Interface mutations in a nanobody designed against a type 11 methyltransferase

This site on a type 11 methyltransferase from Pseudomonadota poses a mixed chemical problem: aromatic and aliphatic side chains lie among acidic residues and polar loop backbone. A binder must cover the nonpolar surface while leaving polar groups in contact with water or a new partner. All structures and outcomes here come from computation, not from measurement.

Target sequence: MFSATLLGRHEAVYLYCPACDHLYVDAPTWLDEAYSEAIAAEDTDIAARNVFMALRIAAIGYFVLGDRGQGKYTDVAGGYGLLTRLLRDFGFDCYWSDPYAQNLFARGFESHPGQGPHLAVSAIEALEHTTQPLDFIRESLAAHPSDVFIFSTAVFPDNRPPRPEQWSYYAFDTGQHIAFFSRQGLERLARRLGMHYQVSGRLHLFSKRRLPNWRLWLAGHPLLIVPLALFAAWRLGSRRGRDQRMLRRRAEAPRAG

Starting nanobody: EVQLVESGGGLVQPGGSLTLSCAASGFTFSSFEMAWYRQAPGKKRELVAGISKTGRTGYMDSVKGRFTISRDNAKNSVYLQMNSLRAEDTAVYYCARVLMYDYASGGVWGSWGQGTLVTVSS

Here is the predicted structure of the unmutated complex.
């Protein structure tokens, strides 16, 4: 437990949960400042982050999960839909779910009940904003049944909370990060879900059946991610043309009664 | 299943007061942060106030000092006391069980009620 000053003026208390082995901020009182347009405009990493996450997920989907064109994915907390669009450009049948953000890049590919079972569900840079990580994951998997949940969040460098001045991921200048995890805490979370916890590079995976560690290691290797993702895209074929034709057909369909 | 039922909305004059209630069921109420959202005509849903499982509160600037969120874990209920109401407070107010604060949209991931209409008009 410690205190820190957020946004240059708000005193926040960081609390430790021994049962979950994670650190959290109780009820952020700075919400209007954290959601300011000025802070949003400062996120210059959004495009690169989504490109690298798409490459990583493509490598995992093809090489680890064995997707050969029939796998289905949903990206929950998908924001403006850029990750979904990129994965579809790489040939993956990915859908978007975010009940609160505007879908800009994945319009027409919102998740729906008739999709059938998923090969994976992803939640990229979402857990650090949760108040109930376990319930968030359970409800995501209930809405989009899948044996694999892929997510990103930074973990404590030494598997324990760093001092406030030692870790930029606390993000005191935005106030947006309210939950922080150790690797051990993620292992506990996976056990409470009845799932295995494994890692591939910067991505965390919860899975009902243990995945081959050597494939996860290769798919997460810095020198192999791009070649594997490009190979997957070559094998699966981009959905860009298909998607455009499908959206045109929807626009031409008679009005449903 | 999770159910959230809002009540207490209505027509009120500027400067008036109104208390909204939200009855919750289908989950362990005391373990969750709760929030109130509102949606004015033609606008996106916006966060109004949040309350933690321990009773700590947070407010958007537009309502700070006028609105008070509270909870009663024995009754599985959350309340929004709205004072000094203004025409800009006219909206449908939604109770939410919070799973995640979505900084990109200003929204809250979670379960929602059906909403209760508050109209501030002379």
């Amino acid at each position: 437990m410690f205190s820190a000053t957020l946004l240059g003026r708000h005193e926040a208390v960081y609390l430790y949960c021994p049962a979950c082995d994670h650190l959290y901020v109780d009820a952020p009182t700075w919400l209007d400042e954290a959601y300011s347009e000025a802070i949003a405009a400062e996120d210059t990493d959004i495009a690169a982050r989504n490109v690298f996450m798409a490459l990583r997920i493509a490598a995992i989907g093809y090489f680890v999960l064995g997707d050969r064109g029939q796998g289905k994915y949903t990206d929950v907390a998908g924001g403006y839909g850029l990750l979904t669009r990129l994965l579809r450009d790489f040939g993956f049948d990915c859908y978007w779910s975010d009940p609160y953000a505007q879908n800009l890049f994945a319009r027409g590919f919102e998740s729906h009940p008739g999709q059938g079972p998923h090969l994976a569900v992803s939640a990229i840079e979402a857990l650090e904003h949760t108040t109930q990580p376990l319930d968030f994951i359970r409800e995501s998997l209930a809405a989009h049944p899948s044996d694999v949940f892929i997510f990103s969040t930074a973990v404590f460098p030494d598997n324990r909370p760093p001092r406030p001045e030692q870790w930029s991921y606390y993000a005191f200048d935005t106030g947006q990060h309210i939950a922080f995890f150790s690797r051990q805490g993620l292992e506990r979370l996976a056990r409470r879900l009845g799932m295995h916890y494994q890692v591939s590079g910067r991505l965390h995976l919860f899975s009902k059946r243990r995945l081959p560690n050597w494939r996860l290691w290769l798919a997460g290797h810095p020198l192999l991610i791009v070649p594997l993702a490009l190979f997957a895209a070559w094998r699966l074929g981009s959905r860009r043309g298909r998607d455009q034709r499908m959206l045109r057909r929807r626009a031409e369909a008679p009005r449903a009664g | 299943e999770v159910q959230l039922v809002e009540s207490g909305g209505g027509l009120v004059q500027p400067g008036g007061s109104l208390t909204l209630s939200c009855a919750a069921s289908g989950f362990t109420f005391s373990s969750f942060e709760m929030a109130w959202y509102r949606q004015a005509p033609g606008k996106k849903r916006e966060l109004v106030a949040g309350i933690s499982k321990t009773g700590r509160t947070g407010y958007m600037d537009s309502v700070k000092g006028r609105f008070t969120i509270s909870r009663d874990n024995a009754k599985n209920s959350v309340y929004l006391q709205m004072n000094s109401l203004r025409a800009e407070d006219t909206a449908v107010y939604y109770c939410a069980r919070v799973l995640m604060y979505d900084y990109a949209s200003g929204g809250v991931w979670g379960s929602w009620g059906q909403g209760t209409l508050v109209t501030v008009s002379s």

Numbering runs sequentially along each chain, without an antibody scheme. Initially, CDR1 meets target Q132 and D135, CDR2 lies against target D26 and A27, and CDR3 follows target H129 to T131 and reaches target Y35 and Y100. Every mutation is in the nanobody, and each mutant is compared with the parent, the best design up to that point.

V98->Q with A104->F, both in CDR3, leaves the ranking essentially unchanged. F104 rests against target I46, G79 and Y80, where alanine only grazed Y80. However, binder residues 98 and 99 lose backbone hydrogen bonds to target T131. Gains and losses may cancel, and the parent is retained.

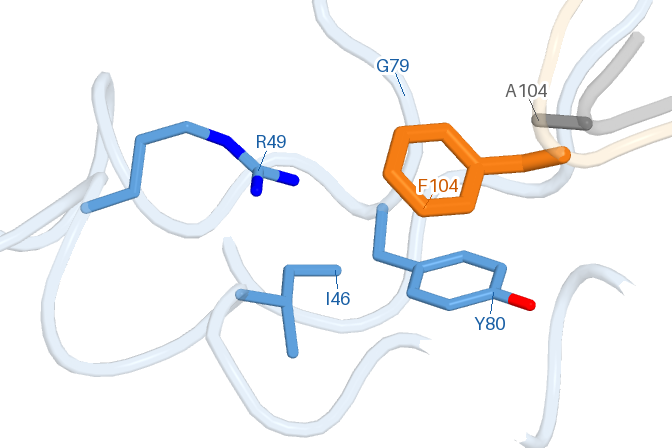
A104->F near target I46, R49, G79 and Y80, with the old side chain gray, the new one orange and target residues blue. Each close-up shows one of several predicted models, with close polar atoms joined by dashes; only those that persist from model to model count as bonds in the text.

With M100->A and W109->F in CDR3, the modelled interface improves. Binder A100 keeps contact with target T130 and F136 but gives up A126 and H129. F109 still meets target A77, D98, P99 and F136, losing V76 and Y100. Smaller side chains may fit more easily around target F136, although neither mutation can be credited alone. This mutant becomes the parent.

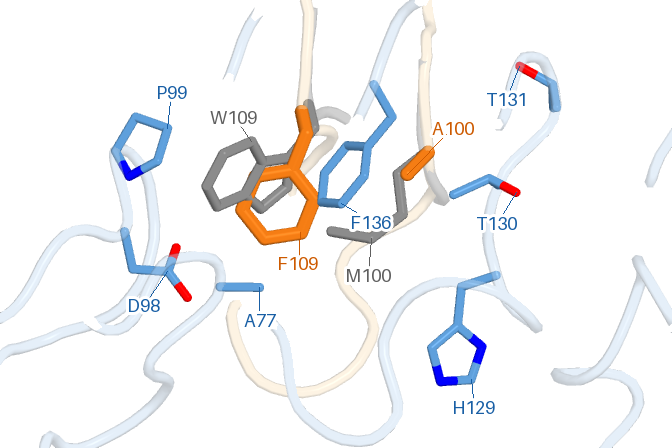
W109->F and M100->A with target A77, D98, P99, T130 and F136.

Y101->S in CDR3 ranks far worse and is dropped. The tyrosine lies against target L31, T131 and I178 while its backbone hydrogen-bonds to that of target H129. The mutant cannot be placed reliably on the target, suggesting that serine is too small to anchor the loop here.

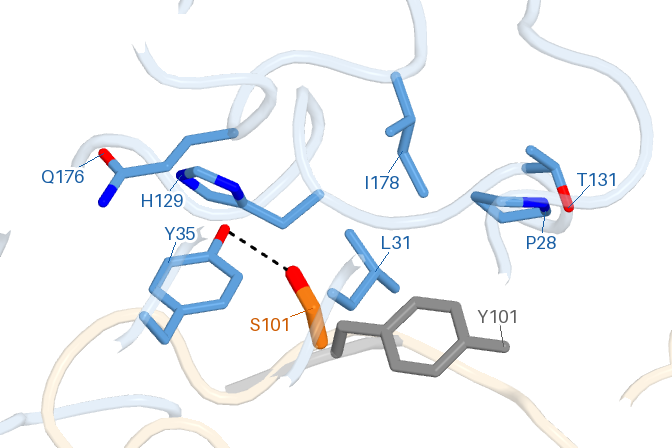
Y101->S among target L31, H129, T131 and I178.

Combining G50->Y in CDR2 with F109->W is expected to reduce affinity, so the parent stands. Where glycine only brushed target L31, Y50 contacts target A27 and P28 and hydrogen-bonds to the A27 backbone. W109 keeps most of phenylalanine's contacts but loses target D98. Framework R45 and L47 also lose packing, perhaps because the added bulk disturbs the fit.

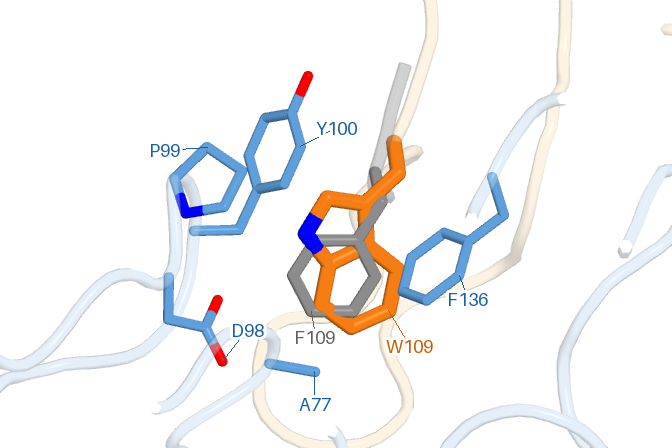
F109->W beside target A77, D98, P99, Y100 and F136.

The CDR3 pair Y103->P and F109->W ranks level with the parent and is not adopted. Proline keeps contact with target H129 but gives up A34, Y35 and Q176, while tryptophan trades target D98 for V76. Either the Y103 ring is dispensable or tryptophan compensates for its removal.

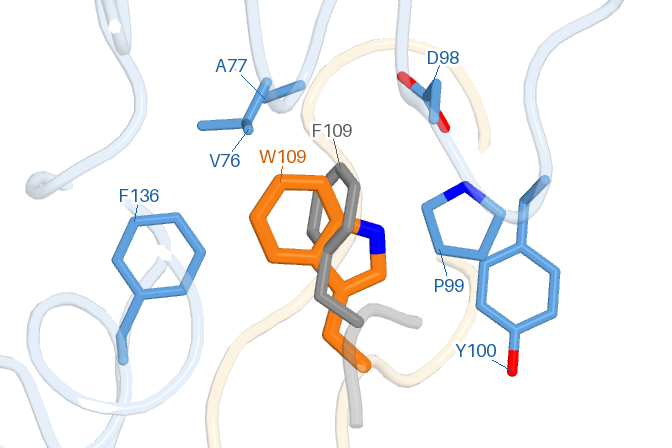
F109->W with target V76, A77, D98, P99 and F136.

F32->Y in CDR1 with R56->K in CDR2 is expected to enhance affinity. Y32 preserves the ring's packing against target Q132 and D135 and adds a hydrogen bond to D135, a natural partner for its hydroxyl. K56 rests on target A27, whereas arginine only skimmed D26. The new bond plausibly helps, but the effects are not separated. Both mutations enter the parent.

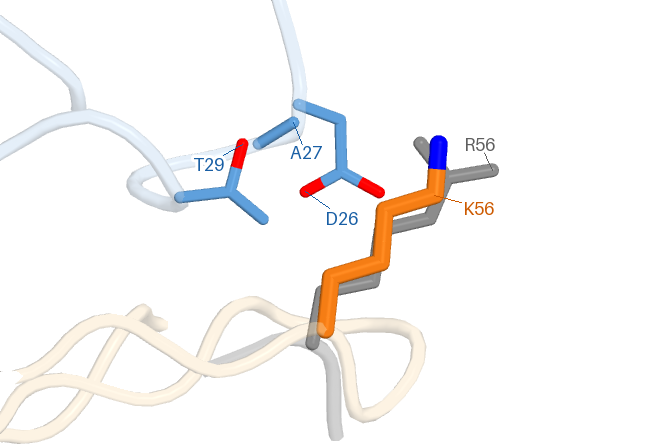
R56->K near target D26, A27 and T29.

G107->S in CDR3 ranks better and is carried forward. The backbone hydrogen bond to target Y35 persists, and serine adds contact with target Y100. That contact, or reduced loop flexibility, may outweigh the packing lost by binder M60 and L99.

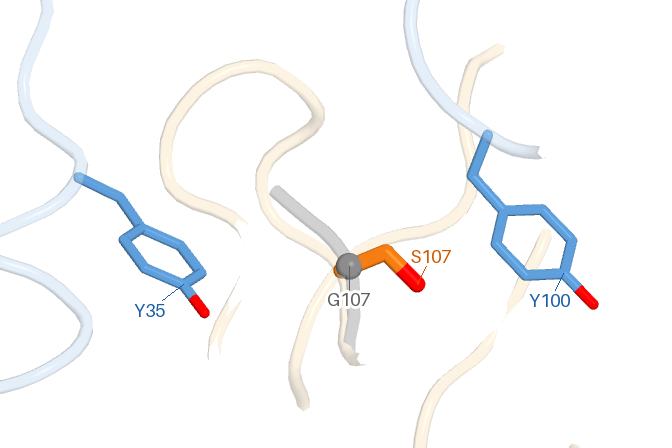
G107->S with target Y35 and Y100.

On introducing D102->K and G106->M into CDR3, the modelled interface deteriorates sharply. Lysine removes a like-charge pairing with target D98, contacts target Y35 and Y100, and hydrogen-bonds to the target A77 backbone. Residue 106 remains peripheral. However, binder A100, S105 and S107 lose packing, so the larger side chains may unsettle the loop. Neither is kept.

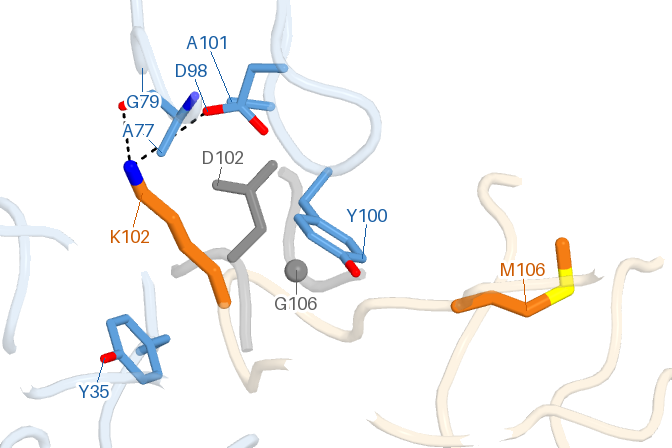
D102->K and G106->M near target Y35, A77, D98 and Y100.

The mutant carrying Y32->E and A100->N ranks far worse and is set aside. It yields no dependable model of the complex. Glutamate would replace a hydrogen-bonding ring with a negative charge beside target D135, and asparagine would put a polar amide where alanine meets target T130 and F136. Either could be responsible.

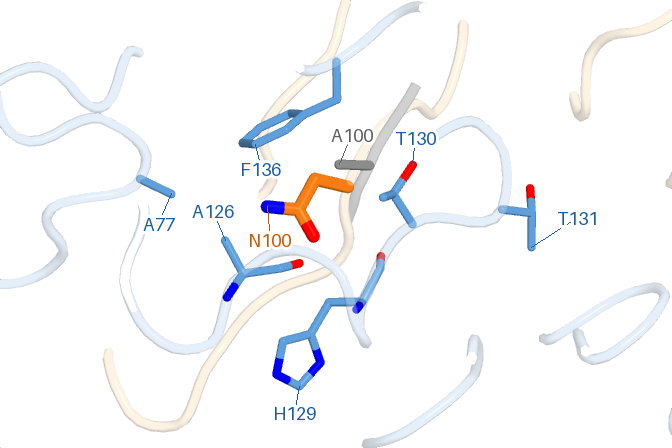
A100->N among target A126, H129, T130 and F136.

S105->I in CDR3 is expected to reduce affinity greatly, and serine stays. Both side chains contact target Y100 and A101, and binder L99 even regains target F136. The contacts do not explain this result.

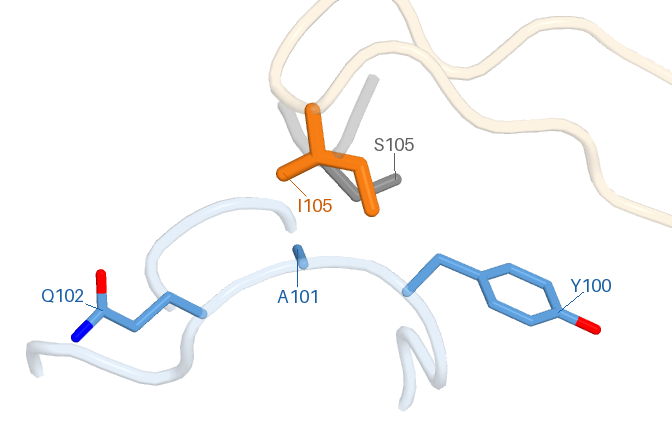
S105->I beside target Y100, A101 and Q102.

With L99->D and F109->Y in CDR3, the modelled interface deteriorates severely. Aspartate keeps backbone bonding to target T131 but loses leucine's packing against target Q132, D135 and E139. Residue 109 leaves target A77, D98 and F136, and both new side chains meet target Y100 as the nanobody shifts. Repulsion between aspartate and the acidic helix is a possible cause, though the added hydroxyl may contribute. The parent is unchanged.

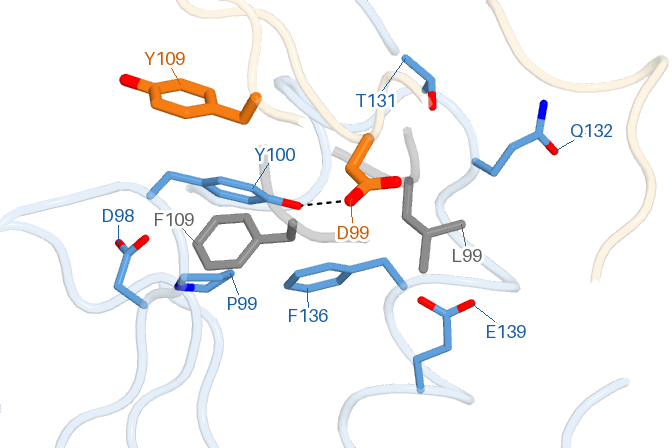
L99->D and F109->Y with target D98, Y100, Q132, F136 and E139.

G58->S in CDR2 with A104->Y in CDR3 ranks worse and is not retained. Serine makes fuller contact with target T29, and tyrosine extends alanine's contact with target G79 to I46 and Y80. Meanwhile, binder L47 loses target L31 and binder Y101 loses target P28. The new contacts may come at the expense of more useful ones.

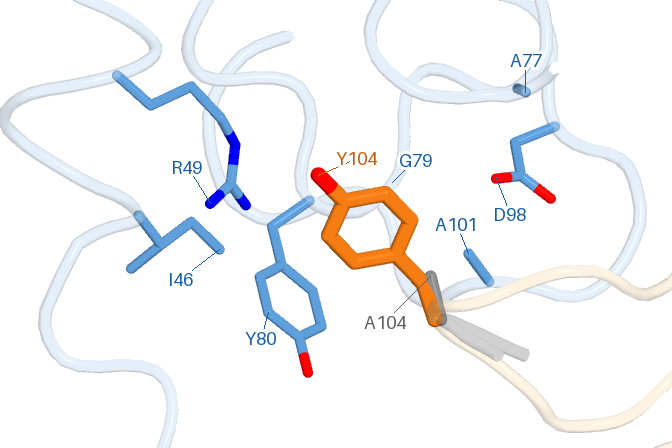
A104->Y near target I46, R49, G79 and Y80.

Y32->N alone is expected to reduce affinity substantially. Asparagine scarcely reaches target Q132 and D135, losing both the packing and the hydrogen bond. Since phenylalanine also packs here, the reach and surface of a ring appear to matter more than polarity alone. The parent keeps tyrosine.

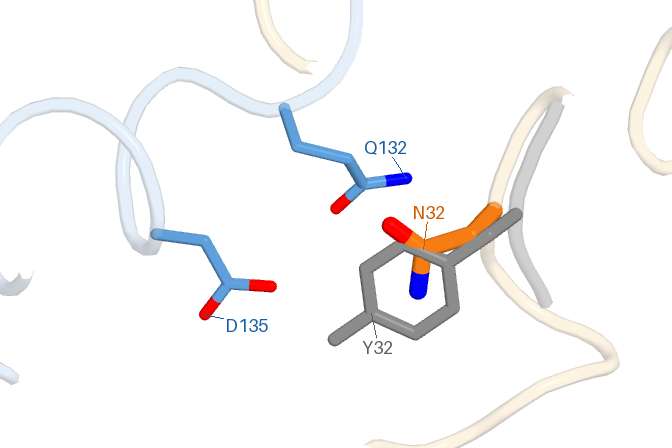
Y32->N beside target Q132 and D135.

Pairing E33->K in CDR1 with S107->K in CDR3 ranks far worse, and both are discarded. In the parent, E33 touches target T131 and lies near the like-charged target D26, while S107 meets target Y35 and Y100. Reversing the charge at 33 could in principle relieve repulsion, but the mutant has no credible bound arrangement from which to assign a cause.

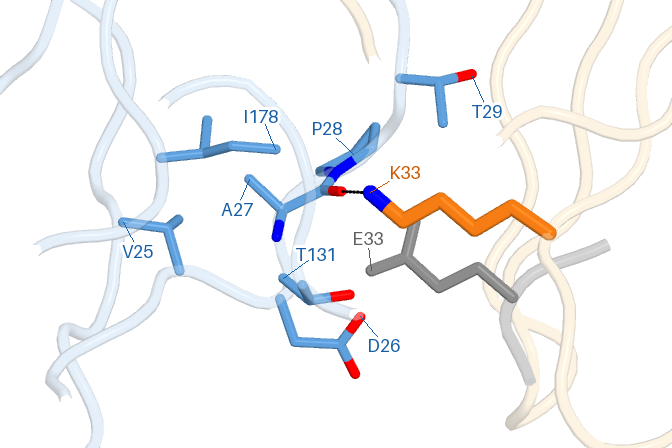
E33->K near target D26, P28, T29 and T131.

S52->R in CDR2 with Y101->S also ranks far below the parent, which remains in place. The mutations replace a small residue against target A27 and remove the ring contacting target P28, L31, T131 and I178. The mutant's placement is uncertain. Because Y101->S alone behaves similarly in an earlier parent, little can be inferred about arginine.

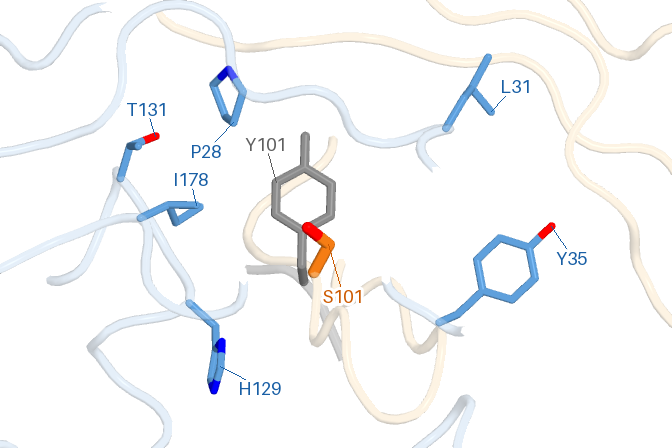
Y101->S with target P28, L31, H129, T131 and I178.

Y101->H makes no appreciable difference to the ranking, so tyrosine is kept. Histidine preserves the backbone hydrogen bond to target H129 and exchanges tyrosine's packing partners for contact and a hydrogen bond with target Y35. A different ring can apparently support the loop where serine cannot.

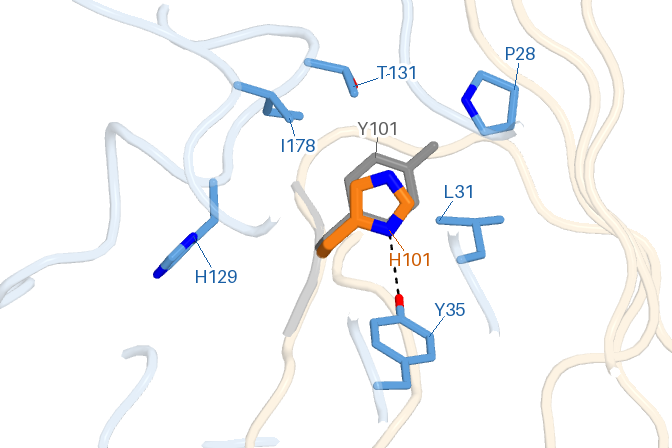
Y101->H among target P28, L31, Y35, H129 and I178.

The best design combines F32->Y, R56->K, M100->A, G107->S and W109->F. It ranks far better than the starting nanobody, and its interface is predicted with confidence.

Best design: EVQLVESGGGLVQPGGSLTLSCAASGFTFSSYEMAWYRQAPGKKRELVAGISKTGKTGYMDSVKGRFTISRDNAKNSVYLQMNSLRAEDTAVYYCARVLAYDYASGSVFGSWGQGTLVTVSS

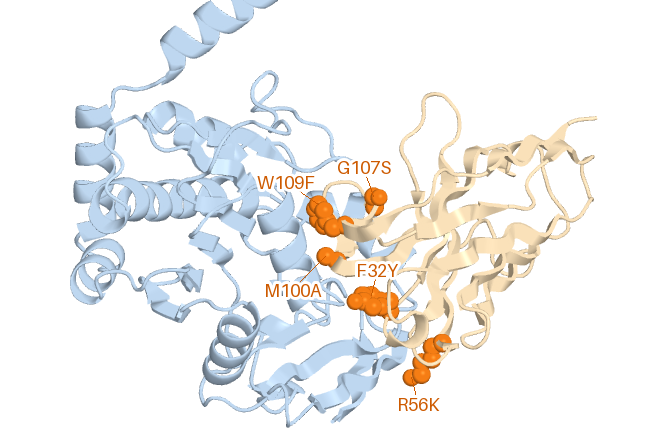
The whole final complex, with the target pale blue, the binder pale orange and side chains that differ from the start as orange spheres.

The predictions favor a binder whose CDR3 backbone pairs with target H129, T131 and Q132, supported by aromatic rings at binder positions 101 and 32. Tyrosine or histidine serves at 101, while tyrosine at 32 both packs and hydrogen-bonds to target D135. Single mutations also favor serine over isoleucine at 105 and over glycine at 107. Evidence from paired mutations, which is less decisive, supports nonpolar leucine at 99, lysine at 56, and alanine at 100 with phenylalanine at 109 around target F136.

The predictions disfavor small polar replacements for the rings at 32 and 101. They also disfavor the combinations that place acidic residues near target D135 and E139, or lysine at binder 33, 102 or 107, even where it could remove a like-charge pairing. Mutants with large rings at binder 50 or 104 add contacts without ranking better, so preserving the fit of CDR3 appears more useful than enlarging the interface.